# Reshaping an antibody interface with citrate lyase subunit beta

The target was citrate lyase subunit beta from Enterobacteriaceae.

Target sequence: MNPRQIELLHQAYSPTRKEVEHAYEVIAAAEEAESRGLGVVSLNGKMIDGPIIDHARKVVALSASGIRD

Starting antibody Fv, with heavy (HC) and light (LC) chains each numbered sequentially: VH: EVQLVESGGGLIQPGGSLRLSCAASGLNLGNNILHWVRQAPGKGLEWVSVLFDPRFISYADSVKGRFTISRNNSKNTLYLQMNSLRAEDTAIYYCARQINYASDSWGQGTLVTVSS VL: DIQMTQSPSSVSASVGDRVTITCRASQGIDSYLAWYQQKPGKAPQLLIYAASSLQSGVPPRFSGSGSGTDFTLTITSLQPEDFASYYCQQSYDTESRTFGGGTKVEIK

Structure prediction before any mutation:
Amino acid sequence: MNPRQIELLHQAYSPTRKEVEHAYEVIAAAEEAESRGLGVVSLNGKMIDGPIIDHARKVVALSASGIRD
Amino acid sequence: EVQLVESGGGLIQPGGSLRLSCAASGLNLGNNILHWVRQAPGKGLEWVSVLFDPRFISYADSVKGRFTISRNNSKNTLYLQMNSLRAEDTAIYYCARQINYASDSWGQGTLVTVSS
Amino acid sequence: DIQMTQSPSSVSASVGDRVTITCRASQGIDSYLAWYQQKPGKAPQLLIYAASSLQSGVPPRFSGSGSGTDFTLTITSLQPEDFASYYCQQSYDTESRTFGGGTKVEIK
């Protein structure tokens, strides 16, 4: 894969500003549940599980390399 | 559990500077989306600024170039540095935490009066 | 910025009345719309998020509806504690979170 193809793939998979915002909300909800000793994390009426929290942390990490509009 | 307490308001002359603080407890500021919202006496709510990390900061047009939002994670405190203050900046300033794309926790507010 | 036009600016009503407040966005905002209640001398309190979802602890006489550009807050049986100001706010734009102008609900 040439450098231009790598750049296009990065842009295609970069999170949007709204996706980063949502990722921060997931992390905040998980932190609040842990600090209150709750066994279940909930956001917007939905239960948030470990894979969803892990994905949110990856989205925040990806945002350091760039975002999409 | 979540508490936000604003401070630093007071009387200042036009052209002056003031720094507001919002001390948080029950949450880590570094993992949360925080807002400043103001309300002039007898008027409605006006959104001022948002921060969710140093790369994601936005301001209302009315304050761009004059106000700076920031945080100190070790003190768990959000700041609003206000420069070149004008009479129309007179308001109660609230900090607020975002969940579900809405401000679910608010401080009590701190009054800023800009008057000669 | 997305402008939020809220109406009416005030309404006089009696206990038991149905009150309807509208909010119109200058462009589509999907369901990124919140409603707040504010009593004199107090900070705002969240009532509705995501256009129609009731915040925990909010009485069921409050309901929100709409999507896109047109949104409504309804109080189905007004109580004495509901005399307050109400504000809508869009959160669609990550770079601006504009409020509507507010609606004061007053006792008739």

All structures and binding outcomes described here were predicted by computation, and none was measured.

## Around target Lys18 and Glu21

The first variant combined HC F52M in CDR-H2 with HC Q98S in CDR-H3. HC Phe52 had rested against target Glu21 and Tyr24, while HC Gln98 hydrogen-bonded to target Glu21 and Glu25. The variant was predicted to bind far more tightly and became the parent. Methionine kept the Glu21 contact and serine the Glu25 bond. Less bulk may have eased crowding, but the contacts alone did not explain the gain.

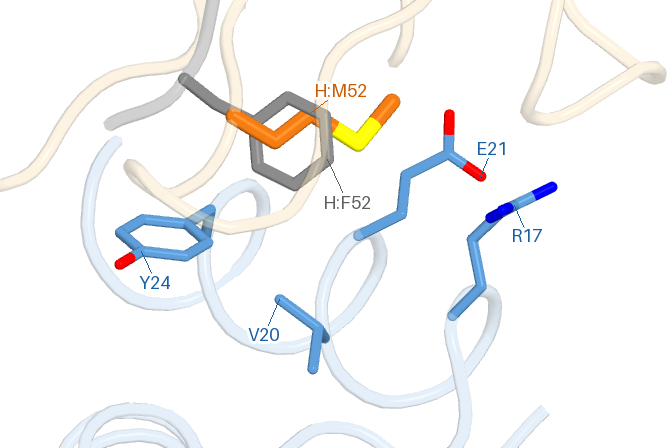
HC F52M near target Arg17, Val20, Glu21 and Tyr24, with the old side chain gray, the new one orange and target residues blue. These views use one predicted model apiece and draw its polar contacts as dashes; some don't hold up in repeat predictions, and the text doesn't count them.

In CDR-L3, LC Y92K and E95D replaced a tyrosine that grazed target Lys18 and a glutamate salt-bridged to target Arg17. The pair underperformed in silico. LC Lys92 bonded to Lys18 through its backbone, and LC Asp95 kept the bridge but no longer packed against Arg17. Shorter reach, or a new positive charge near these basic residues, may have been responsible.

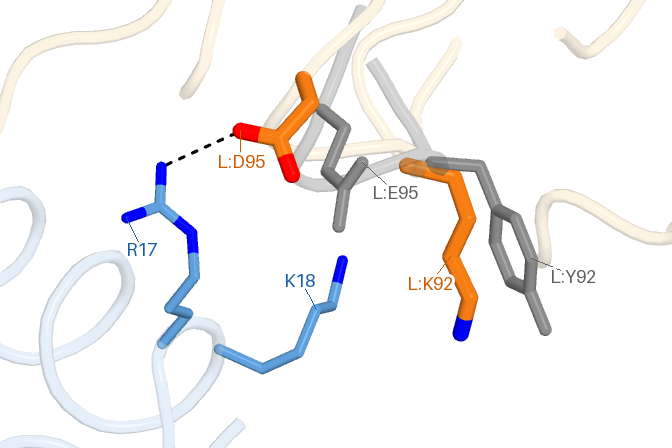
LC E95D and Y92K beside target Arg17 and Lys18.

## The heavy-chain loops along the target helix

HC N31F, F56W and N100Q altered each heavy-chain CDR. HC Asn31 had hydrogen-bonded to target Glu31, HC Phe56 touched target Arg17, and HC Asn100 bonded to target Glu25 and the Asn44 backbone. The combination was computed to be strongly unfavorable. In a shifted pose, the tryptophan reached target Val20 and Ile67, but the bonds to Glu31 and Asn44 disappeared. Added hydrophobic contact apparently could not replace them.

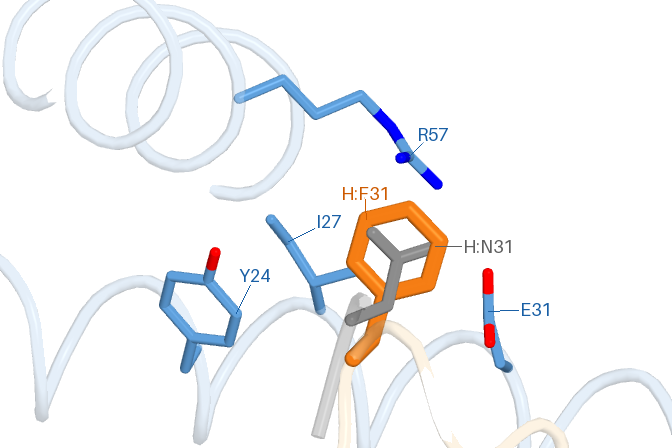
HC N31F with target Tyr24, Ile27, Glu31 and Arg57.

The next variant carried HC N32V, HC R55L and LC A50P. HC Asn32 had brushed target Tyr24, Ala28 and Glu31, HC Arg55 skimmed target Ser63 through Ser65, and LC Ala50 touched target Asn44. These substitutions were predicted to impair binding. Proline retained Asn44, but neither valine nor leucine found a lasting partner. The pose moved and HC Asn31 lost its bond to Glu31, suggesting that lightly engaged residues can help position their neighbors.

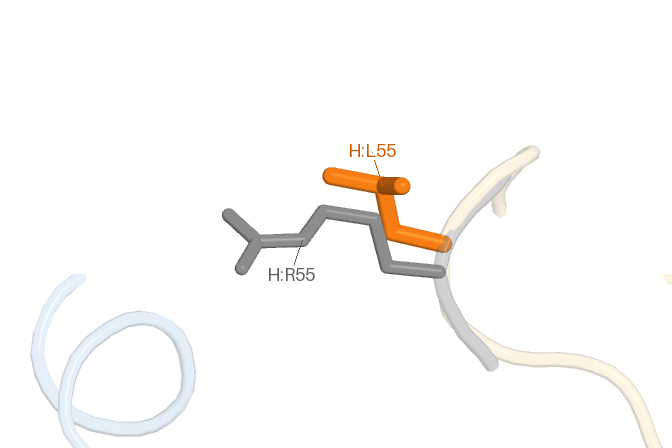
HC R55L, with the parent overlaid on the new pose and no target residue near enough to draw.

Within CDR-H3, HC S98N, N100Q and Y101K changed residues that all hydrogen-bonded to target Glu25. HC Tyr101 also lay against target Glu21 and bonded to His22. This variant was predicted to bind far more weakly. Lysine formed a salt bridge with Glu25 but gave up Glu21 and His22. HC Asn98 scarcely reached Glu25, and HC Gln100 traded the target Asn44 bond for contact with Leu43. Complementary charge seemed a poor substitute for the original fit.

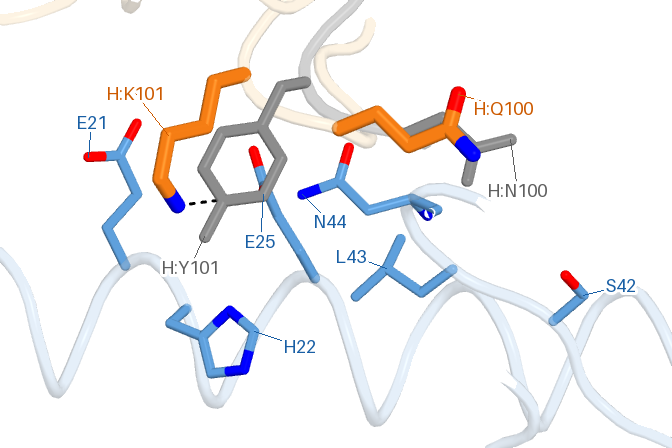
HC Y101K and N100Q among target Glu21, His22, Glu25, Leu43 and Asn44.

HC I33A shortened a CDR-H1 side chain lying across target Glu21, Tyr24 and Glu25, while HC S98T added a methyl group to the serine bonded to Glu25. Together they were predicted to destabilize the complex. Threonine preserved the bond, whereas alanine made no persistent contact, so lost packing was the likelier cause.

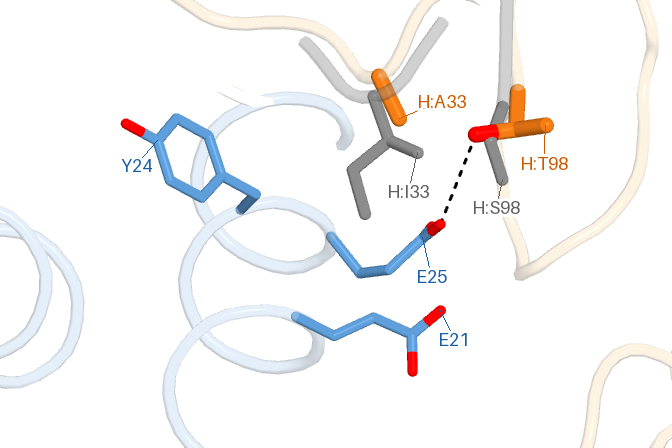
HC I33A and S98T facing target Glu21, Tyr24 and Glu25.

## The target's Asn44 loop and nearby glutamates

LC Y49W and S56D replaced a framework tyrosine resting on target Asn44 and a CDR-L2 serine at the fringe of target Arg36. The computed effect was unfavorable. Tryptophan extended to target Gly45, but aspartate formed no salt bridge with Arg36. HC Ser98 also lost its bond to target Glu25, so the larger ring may have disturbed the neighboring heavy-chain loop.

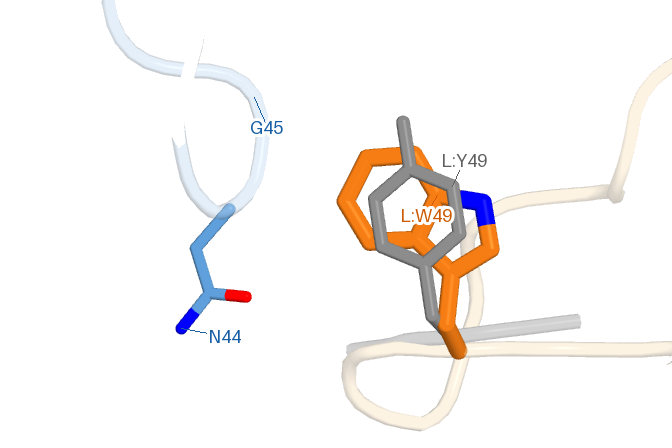
LC Y49W beside target Asn44 and Gly45.

Another variant joined HC M52V, HC Y101G and LC Y49F. On the target, the methionine had touched Glu21, the HC tyrosine Glu21, His22 and Glu25, and the LC tyrosine Asn44. Predicted binding was much weaker. Valine contacted target Glu21 and Tyr24 and phenylalanine retained Asn44, but glycine kept only the backbone bond to Glu25. Removing the HC ring probably cost packing and loosened the loop.

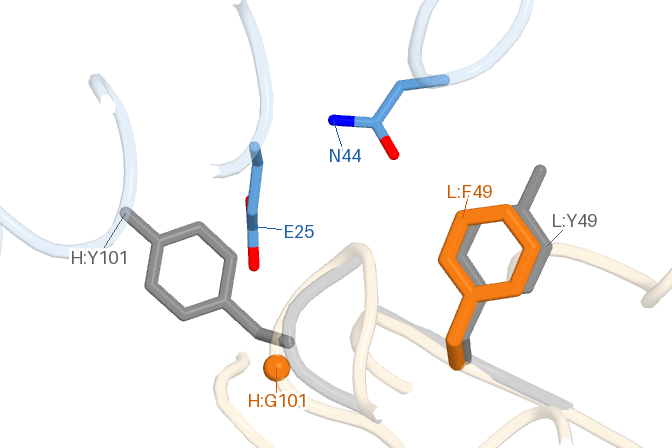
HC Y101G and LC Y49F near target Glu25 and Asn44, with the parent overlaid on the new pose.

HC N31L, R97P and S98G each changed the partner of a target glutamate. HC Asn31 had bonded to Glu31, HC Arg97 formed a salt bridge with Glu32, and HC Ser98 bonded to Glu25. The variant underperformed severely in silico. No reliable pose emerged, leaving its contacts unknown. Losing these polar side chains, or reshaping the base of CDR-H3 with proline and glycine, could have caused this.

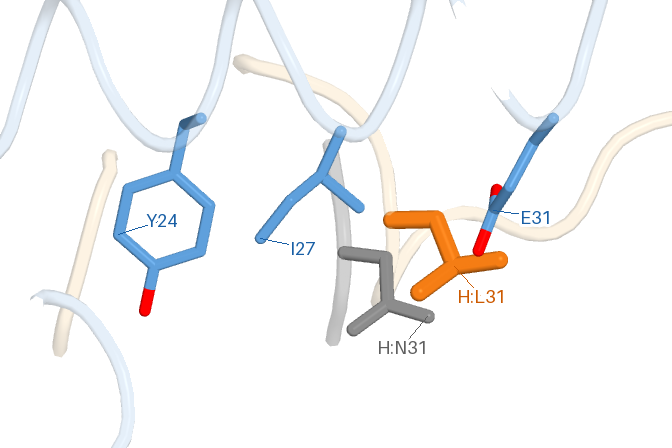
HC N31L near target Tyr24, Ile27 and Glu31, with the variant overlaid on the parent's pose.

HC I99Q and Y101T replaced the CDR-H3 isoleucine touching target Ala28 and the tyrosine spanning target Glu21, His22 and Glu25. The pair was predicted to impair binding. Glutamine contacted target Leu43 instead, and threonine retained just the backbone bond to Glu25. Both polar replacements probably covered the helix less well.

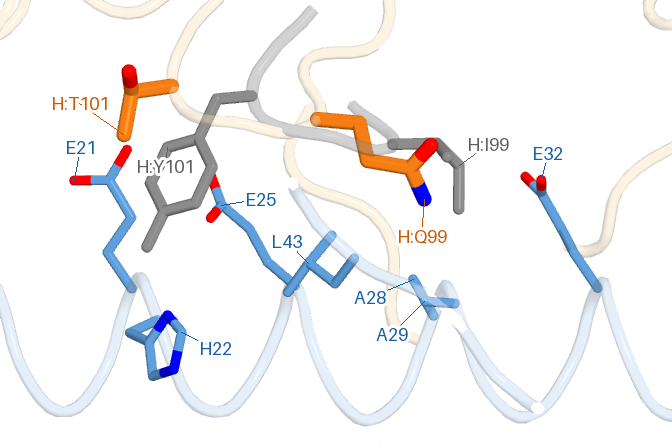
HC Y101T and I99Q with target Glu21, His22, Glu25, Ala28 and Leu43.

## The two ends of the target helix

HC F56L, HC Y101N and LC T94E came next. HC Phe56 had touched target Arg17, HC Tyr101 engaged target Glu21, His22 and Glu25, and LC Thr94 lay against target Arg17, Lys18 and Glu21. The set was predicted to destabilize the complex greatly. Leucine gained hydrophobic contacts, but asparagine exchanged the ring's interactions for a bond to target Asn44. LC Glu94 bonded to the Lys18 backbone yet sat near Glu21, where repulsion probably compounded the loss of the tyrosine.

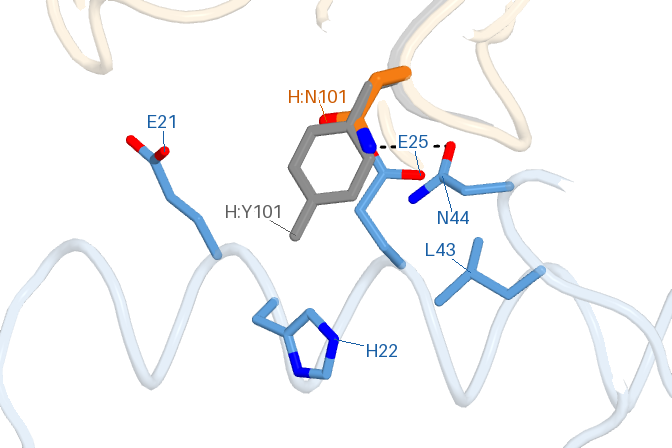
HC Y101N among target Glu21, His22, Glu25, Leu43 and Asn44.

HC N31Y and LC Y92R changed the asparagine contacting target Ile27 and Glu31 and the tyrosine lightly touching target Lys18. This variant was predicted to bind more weakly than the parent. HC Tyr31 leaned on Glu31 without a hydrogen bond and lost Ile27, while LC Arg92 brought positive charge close to Lys18. Either could have accounted for the decline.

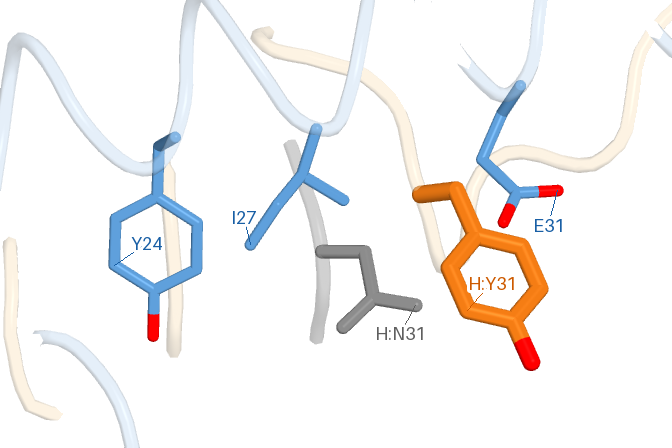
HC N31Y beside target Tyr24, Ile27 and Glu31.

## CDR-H2 and the target's C-terminal segment

HC D53N, HC I99L and LC T94S were introduced together. HC Asp53 had hydrogen-bonded to target Tyr24 and Ser63, HC Ile99 touched target Ala28, and LC Thr94 contacted target Arg17, Lys18 and Glu21. The substitutions were predicted to improve binding, and this variant became the parent.

Asparagine kept the hydrogen bonds, leucine spread across target Ala28, Ala29 and Glu32, and serine bonded to Arg17 through its own backbone. Nearby, the HC Met52 backbone bonded to Tyr24, and HC Pro54 settled against target Ile67 and Asp69. Removing a negative charge may have let CDR-H2 approach Asp69, although no substitution was tested alone.

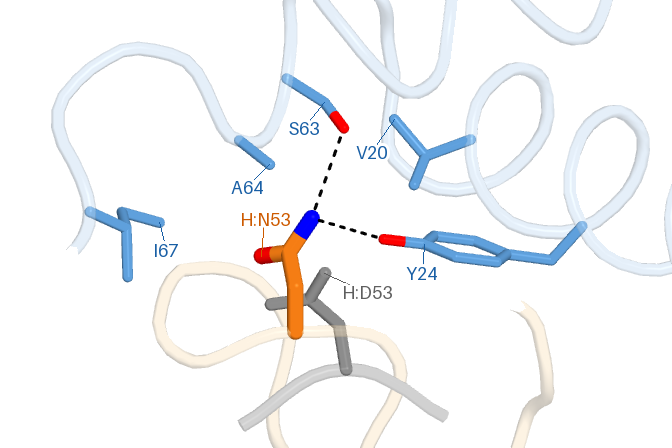
HC D53N with target Val20, Tyr24, Ser63, Ala64 and Ile67.

On this parent, HC P54A was combined with LC Y32N and Y92A. The proline had contacted target Ile67 and Asp69, LC Tyr32 grazed target Asn44, and the LC Tyr92 backbone bonded to target Lys18. The result was computed to be roughly neutral, and the parent was retained. HC Ala54 and LC Asn32 had no stable contacts, while LC Ala92 kept the backbone bond, which needs no ring. The side chains of framework HC Arg71 and Asn73 lost their bonds to Asp69, suggesting that this edge contributed little.

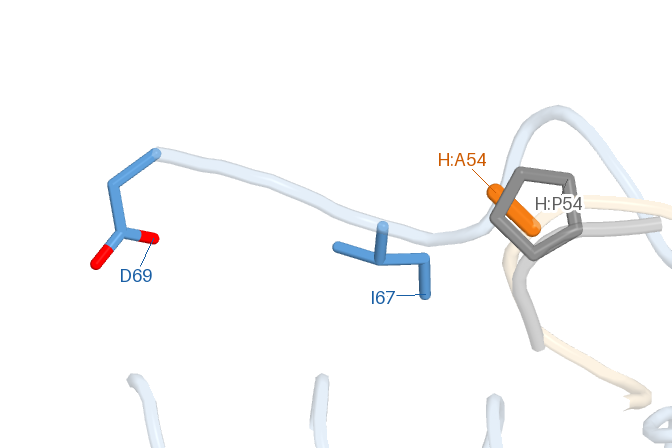
HC P54A beside target Ile67 and Asp69.

HC N53Y, P54W and N100L replaced the asparagine bonded to target Tyr24 and Ser63, the proline against target Ile67 and Asp69, and the asparagine bonded to target Glu25 and Asn44. They were computed to be highly unfavorable. The complex could not be modelled with confidence, so any explanation remained tentative. Adjacent bulky rings may have crowded CDR-H2, and a leucine side chain cannot form hydrogen bonds.

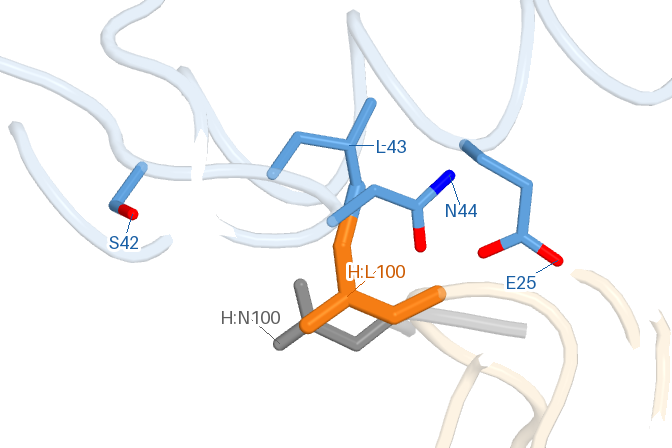
HC N100L near target Glu25, Ser42, Leu43 and Asn44, with the variant overlaid on the parent's pose.

## The whole interface

The best design carried HC F52M, D53N, Q98S and I99L with LC T94S. Its interface was confidently modelled, and it was predicted to bind far more tightly than the starting antibody.

Final sequence: VH: EVQLVESGGGLIQPGGSLRLSCAASGLNLGNNILHWVRQAPGKGLEWVSVLMNPRFISYADSVKGRFTISRNNSKNTLYLQMNSLRAEDTAIYYCARSLNYASDSWGQGTLVTVSS VL: DIQMTQSPSSVSASVGDRVTITCRASQGIDSYLAWYQQKPGKAPQLLIYAASSLQSGVPPRFSGSGSGTDFTLTITSLQPEDFASYYCQQSYDSESRTFGGGTKVEIK

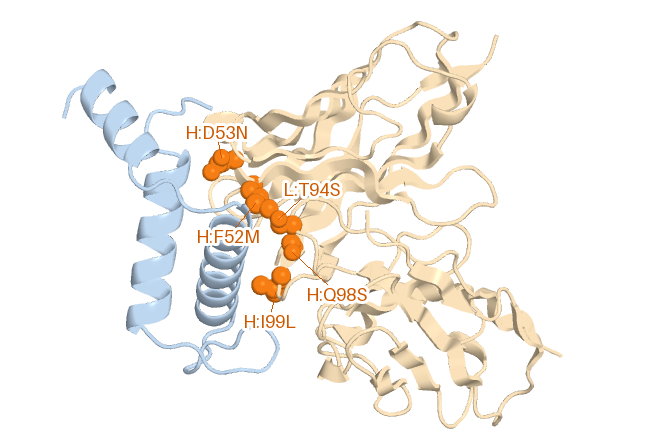
The final complex, with the target pale blue, the binder pale orange and side chains that differ from the start as orange spheres.

Because substitutions came in groups, preferences at single positions remained inferences. Along the target's acidic helix, the predictions favored well-placed polar groups: HC Asn31 at Glu31, HC Arg97 at Glu32, a small HC Ser98 at Glu25, and LC Arg97 at Glu21 and Glu25. Many variants with weaker predicted binding lost the HC Ser98 bond even when that serine was unchanged. HC Asn100 linked this helix to the target's Asn44 loop.

For packing, the predictions favored aliphatic HC Ile33 and Leu99, flexible HC Met52 and aromatic HC Tyr101. Every variant that replaced this tyrosine underperformed in silico. Neutral HC Asn53 suited target Tyr24 and Ser63, and small LC Ser94 suited target Arg17.

The predictions disfavored variants with aromatic or hydrophobic residues at HC position 31, replacements of HC Asn100, bulkier rings in CDR-H2, or like charges beside target Lys18 and Glu21. They tolerated trimming HC Pro54, LC Tyr32 and LC Tyr92, but favored preserving the hydrogen bonds and packing around target Glu25.